The target is a toxin from Enterobacterales, or possibly one domain of it: MYKLSGKAVEDFRGIYDYTLGKFGEEQADRYTDSLGIFLDTLSQMPEIGQDYDAIPEVKKIAFRFHTVYYVIRVDDILIARILHQLMEPRRHW

The starting binder is a nanobody, numbered sequentially along its chain: QVQLVETGGGLVQPGGSLRLSCTASGFISSNDFMTWYRQAPGKQRELVAVIIPSTGRTNYTDSVRGRFTISRDNTKNMVYLQMNSLKPEDTAVYYCNVASEPSWGQGTQVTVSS

Predicted structure:
């Protein structure tokens, strides 16, 4: 099980809106559906991600063109941000 | 789209070994990870092992850690699960998949019995 932070909800919506505008509804649906399934699978074995040295307890993992930043909690993972791989992460946290 | 076929299951005695293979057809993103799941009768499908193809990082559920090894042969587009020191509780249908894929293949039956 995963949960999105308030900022991650905005990140997810932004990914959908960008993909919709650039590539259309079918591509936006497929990319965000795939991202949602990926996050659910990640939540089942979250230790696979790499430690994000800049912030204690935060892990990161790539999915296609984005980096997912998350925290492992007792019963779930909290997705903190979903940022495009070309973005400077500290500027957007 | 990816199509995945599992092979290598069978009947084995406790303490024995099996090697499962997963053959993938189609494209697998380097940023998606490969998985093995298993489903015992009357139970929910559970994640057993994962590998990130691009880095080779792996992880396992606690019940198989130290006994099972996931690996990949990128030249053959194959993923393996080496299962050693098998126990009756490992009896299940085993499935491979990619992390972002919603659909499942037929699986391969592993039965550990004396």
């Amino acid at each position: 099980m995963y949960k999105l932070s308030g900022k991650a909800v905005e990140d997810f919506r932004g990914i959908y809106d960008y993909t919709l505008g650039k590539f259309g509804e079918e591509q936006a649906d497929r990319y965000t559906d795939s991202l949602g399934i990926f996050l659910d699978t990640l939540s089942q074995m979250p230790e696979i991600g790499q430690d994000y040295d800049a912030i204690p307890e935060v892990k990161k993992i790539a999915f296609r063109f984005h980096t997912v930043y998350y925290v492992i909690r007792v019963d779930d993972i909290l997705i903190a941000r979903i940022l495009h791989q070309l973005m400077e992460p500290r500027r957007h946290w | 789209q990816v199509q995945l076929v599992e092979t290598g299951g069978g009947l084995v005695q406790p303490g024995g070994s099996l090697r499962l293979s997963c053959t993938a057809s189609g494209f697998i993103s380097s940023n998606d990870f490969m998985t093995w799941y298993r489903q015992a009768p009357g139970k929910q499908r559970e994640l057993v092992a994962v590998i990130i193809p691009s880095t080779g990082r792996t992880n396992y559920t606690d019940s198989v850690r130290g006994r099972f090894t996931i690996s990949r042969d990128n030249t053959k587009n194959m993923v393996y699960l080496q299962m050693n020191s098998l126990k009756p509780e490992d009896t299940a249908v085993y499935y491979c998949n990619v992390a972002s894929e919603p659909s499942w293949g037929q699986g391969t039956q592993v039965t550990v019995s004396s």

Nothing here has been tested experimentally, and all structures and effects on binding are model predictions.

## Positions 31 and 50

What follows from changing the binder's N to G at position 31 and V to T at position 50? N31, in CDR1, contacts target A62 and hydrogen-bonds to the backbone of R64, while V50, in CDR2, rests against target M45 and I48.

The variant is expected to be a much weaker binder and cannot be placed reliably. Glycine removes a side chain and threonine brings a hydroxyl to a nonpolar patch, so either could be responsible.

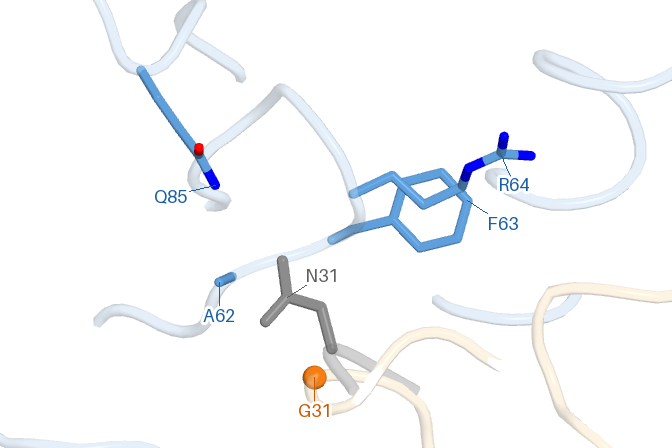
N to G at position 31 near target A62, F63, R64 and Q85, with the old side chain gray, the new one orange and target residues blue. Throughout, dashed lines are the polar contacts of just the one model drawn; the text follows the consensus of the predictions, so the two can differ.

## Positions 50 and 59

How does the binder fare with V to P at position 50 and N to Y at position 59? Both original residues contact target M45, and V50 also meets I48.

The pair is predicted to be very harmful, leaving the binding mode uncertain. Proline may distort the strand, or tyrosine may be too large.

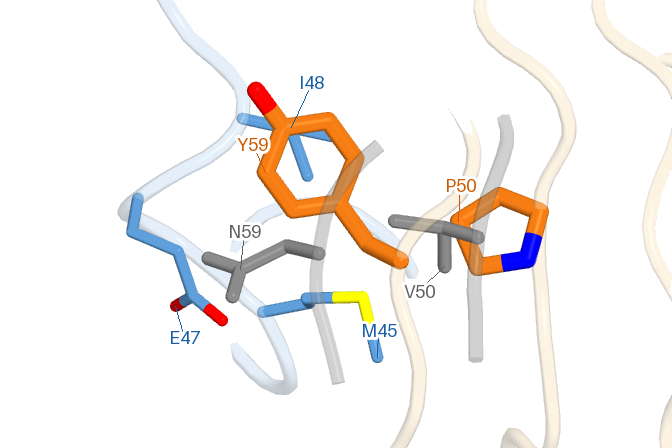
V to P at position 50 and N to Y at position 59, with target M45, E47 and I48.

## Position 101

What does E to V at position 101 do? This CDR3 glutamate only grazes target I37.

It is predicted to destabilize the complex greatly, and no dependable structure emerges. So faint a contact does not explain the loss.

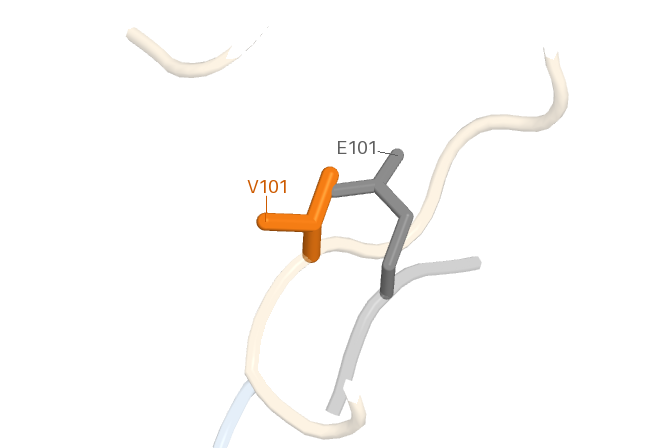
E to V at position 101, with no target residue close enough to draw.

## Position 59

What about N to L at position 59, where the binder's asparagine lies against target M45?

A much weaker binder is expected, with no clear placement. Although leucine seems a natural partner for methionine, this position may need a polar group.

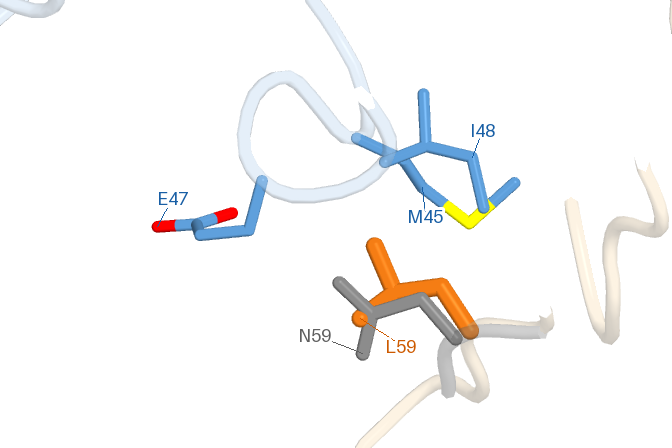
N to L at position 59, with target M45, E47 and I48.

## Position 50

Binder V50 sits against target M45 and I48. What is the effect of V to R at position 50?

The change is predicted to be very harmful, and the model settles on no arrangement. A long, charged side chain probably fits poorly against these hydrophobic residues.

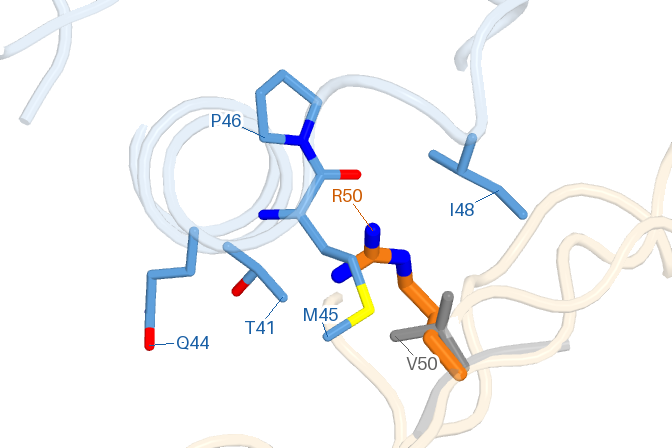
V to R at position 50, laid onto the parent's pose, with target T41, Q44, M45, P46 and I48.

## Positions 32 and 57

What happens with D to Q at position 32 and R to A at position 57? Binder D32 brushes target F38, while R57 leans on target I48 and hydrogen-bonds to the backbone of I48 and G49.

This variant is expected to be a weaker binder, and its placement is unresolved. Alanine cannot make arginine's side-chain hydrogen bonds, though the glutamine may share the blame.

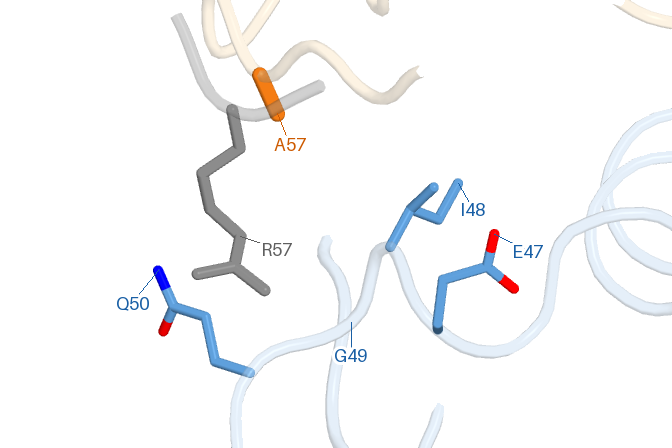
R to A at position 57, with target E47, I48, G49 and Q50.

## Positions 55 and 102

How do T to D at position 55 and P to E at position 102 affect the complex? Binder T55 has no lasting target contact, and P102 rests on target I37.

Together they are predicted to stabilize it greatly, and this variant becomes the parent sequence. D55 just reaches target Q50, and E102 keeps the I37 contact. These modest differences neither explain the gain nor show which change matters.

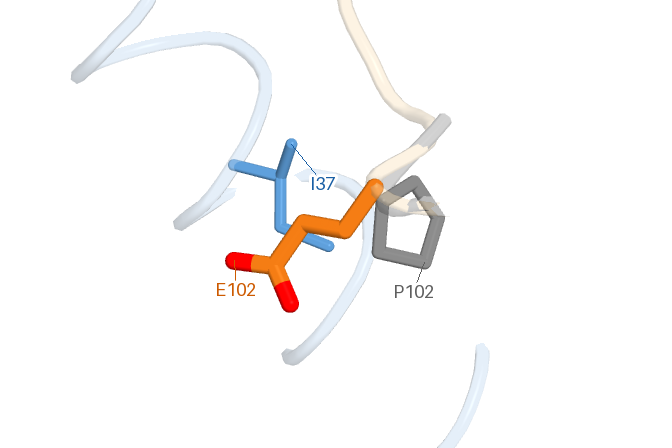
P to E at position 102, with target I37.

## Positions 32 and 58

What comes of D to Y at position 32 with T to M at position 58? Binder D32 lightly touches target F38, F63 and R64, and T58 skims target I48.

The combination is predicted to be very harmful. Y32 makes no persistent contact, and M58 still only skims I48. Binder F33 gains contact with I48 and S100 trades a hydrogen bond to R64 for one to S34, but A99 loses its contact with F38 and its hydrogen bond to T41. One or both larger residues may shift the loops.

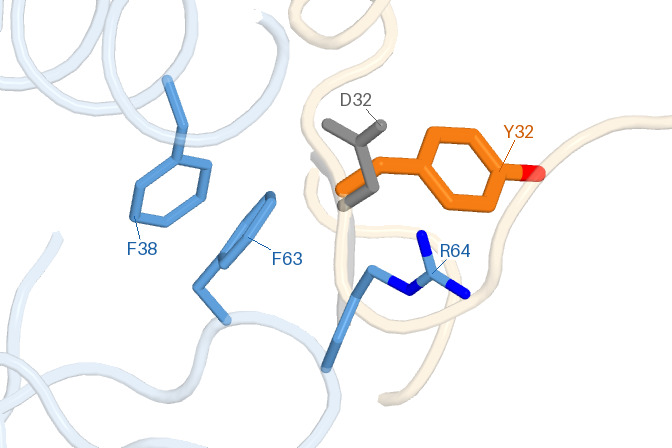
D to Y at position 32, with target F38, F63 and R64.

## Position 52

Binder I52 nestles against target I48. What does I to F at position 52 bring?

The variant is expected to be a far weaker binder, with no trustworthy placement. The rigid ring may be too bulky for this space.

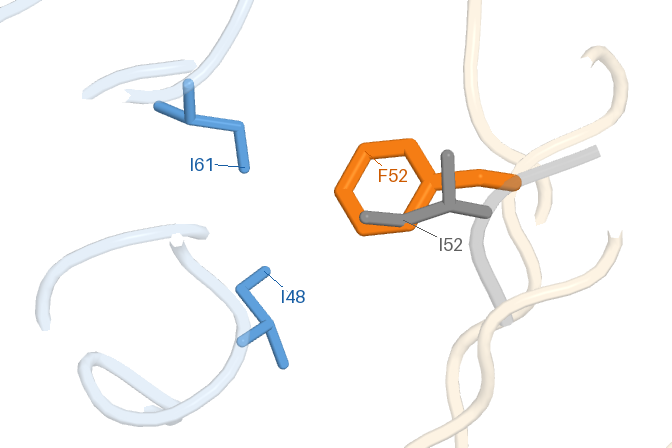
I to F at position 52, with target I48 and I61.

## Position 33

What results from F to M at position 33, where the binder's ring contacts target F38, T41, L42 and I61?

The change is predicted to be helpful and joins the parent sequence. M33 lies against F38 and I48, binder N31 gains a hydrogen bond between its backbone and that of target R64, and binder N59 reaches I48. Flexible methionine may let the surrounding residues settle better.

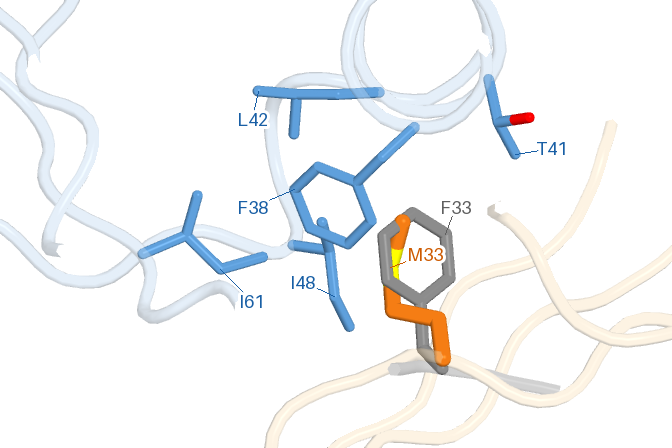
F to M at position 33, with target F38, T41, L42, I48 and I61.

## Positions 31 and 100

What about N to W at position 31 with S to L at position 100? Binder N31 contacts target A62, F63 and R64, hydrogen-bonding to the R64 backbone, and S100 meets target S34 and F63.

These changes are predicted to destabilize the complex severely. W31 holds no stable contact, while L100 meets F38 and F63 and forms a backbone hydrogen bond to S34. Despite new contacts nearby, binder M33 loses I48, and A99 loses F38 and its bond to T41. Added bulk at either position may displace the loops.

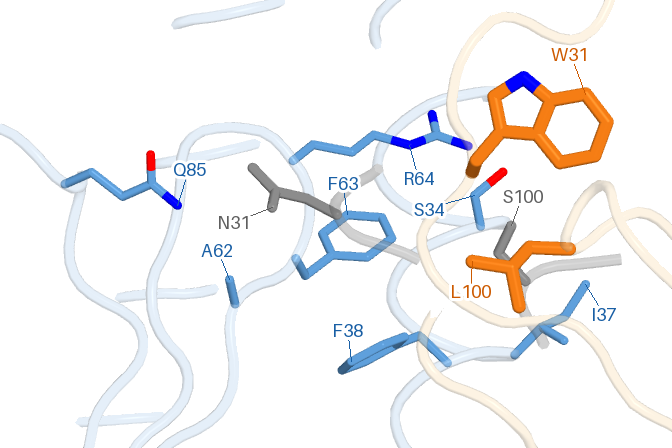
N to W at position 31 and S to L at position 100, with target S34, I37, F38, A62, F63, R64 and Q85.

## Position 53

Binder P53 makes no regular contact with the target. What does P to I at position 53 do?

The variant is expected to be a stronger binder and becomes the parent sequence. I53 also stays clear of the target, and binder N59 loosens its contact with I48. The contacts do not explain the gain, which might reflect the shape of CDR2.

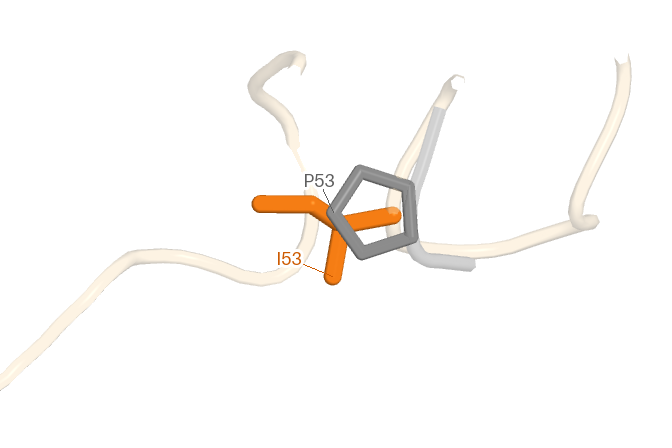
P to I at position 53, with no target residue close enough to draw.

## Position 99

How does A to G at position 99 turn out? The binder's alanine contacts target F38 and T41, and its backbone hydrogen-bonds to T41.

It is predicted to be harmless but no better, so the parent sequence keeps alanine. G99 loses the packing, and binder M33 loses I48 and I61. The hydrogen bond survives, suggesting that the backbone matters more than the methyl group.

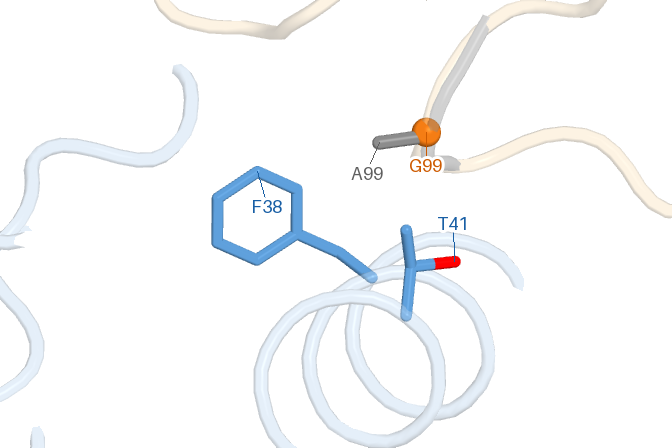
A to G at position 99, with target F38 and T41.

## Position 52

What is the effect of I to L at position 52, the binder residue resting on target I48?

Predicted stability is about the same, and isoleucine stays. L52 contacts both I48 and I61. Given the phenylalanine result, a medium-sized aliphatic side chain seems to suit this spot.

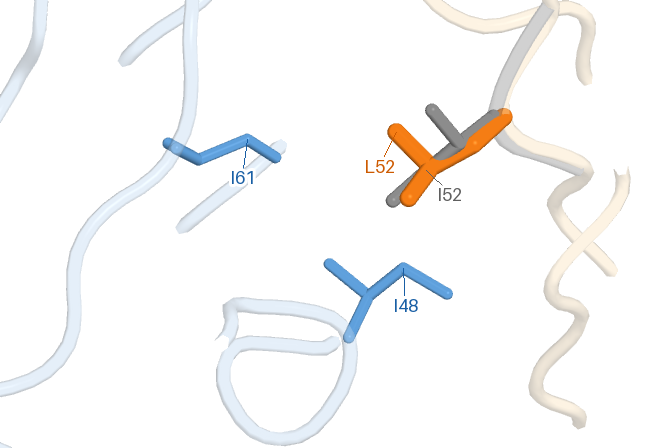
I to L at position 52, with target I48 and I61.

## Position 59

Binder N59 now only brushes target M45, E47 and I48. What follows from N to D at position 59?

The change is predicted to be harmless, without a gain, and is not kept. D59 makes the same light contacts. Unlike leucine, aspartate preserves both shape and polarity, which may be why it is tolerated.

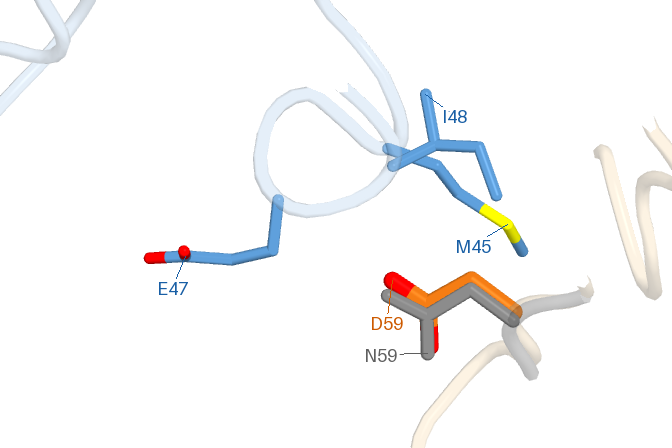
N to D at position 59, with target M45, E47 and I48.

## Position 33

What does M to F at position 33 do in the current parent sequence, where methionine contacts target F38, I48 and I61?

A much weaker binder is expected, so methionine remains. F33 contacts F38, T41 and I61 but misses I48. Both comparisons at this position favor the flexible chain, perhaps because it reaches I48.

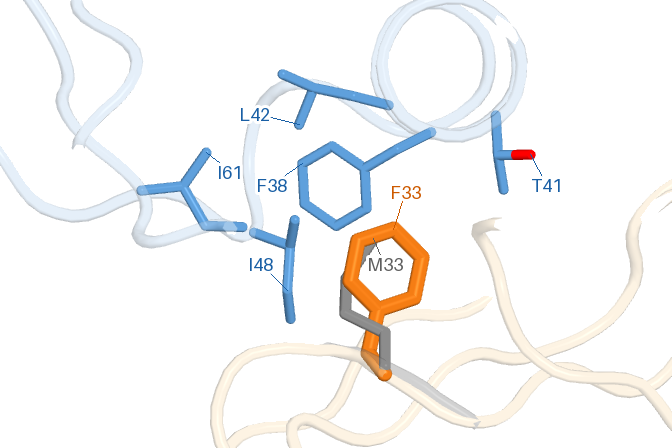
M to F at position 33, with target F38, T41, L42, I48 and I61.

## Position 102

Binder E102 lies against target I37. What happens with E to S at position 102?

The variant is expected to bind about as well, and glutamate is retained. S102 only grazes I37, so neither close packing nor negative charge seems essential here.

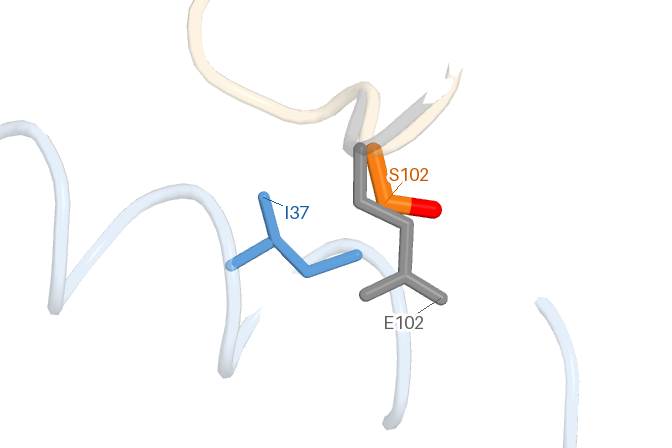
E to S at position 102, with target I37.

## What the predictions favor

The best design carries F to M at position 33, P to I at position 53, T to D at position 55 and P to E at position 102. It is expected to be a much stronger binder than the start, and its interface is modelled with confidence.

Its sequence is: QVQLVETGGGLVQPGGSLRLSCTASGFISSNDMMTWYRQAPGKQRELVAVIIISDGRTNYTDSVRGRFTISRDNTKNMVYLQMNSLKPEDTAVYYCNVASEESWGQGTQVTVSS

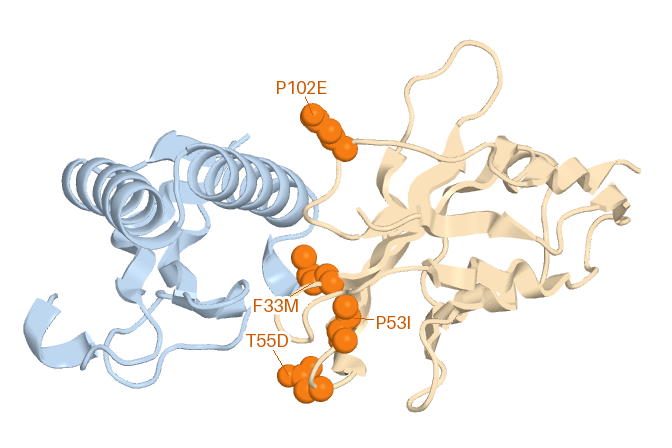
The final complex, with the target pale blue, the binder pale orange and side chains that differ from the start as orange spheres.

The predictions favor covering the target's hydrophobic F38, M45, I48 and I61 with moderately sized nonpolar side chains: methionine at binder position 33, valine at 50, and isoleucine or leucine at 52. Binder L47, never varied, adds contact with target Q44 and M45.

Hydrogen bonds surround this patch, from binder N31 to the target's R64 backbone, from R57 to the I48 backbone, and from the backbone of a small residue at 99 to T41. Binder D32 and S100 add contacts with target F38 and with S34 and F63, respectively. N31, D32, R57 and S100 were changed only in pairs, so their individual importance is uncertain.

The predictions also favor asparagine or aspartate at binder position 59, isoleucine at 53, and aspartate at 55 paired with glutamate or serine at 102. They disfavor phenylalanine at 33 or 52, arginine at 50, leucine at 59 and valine at 101.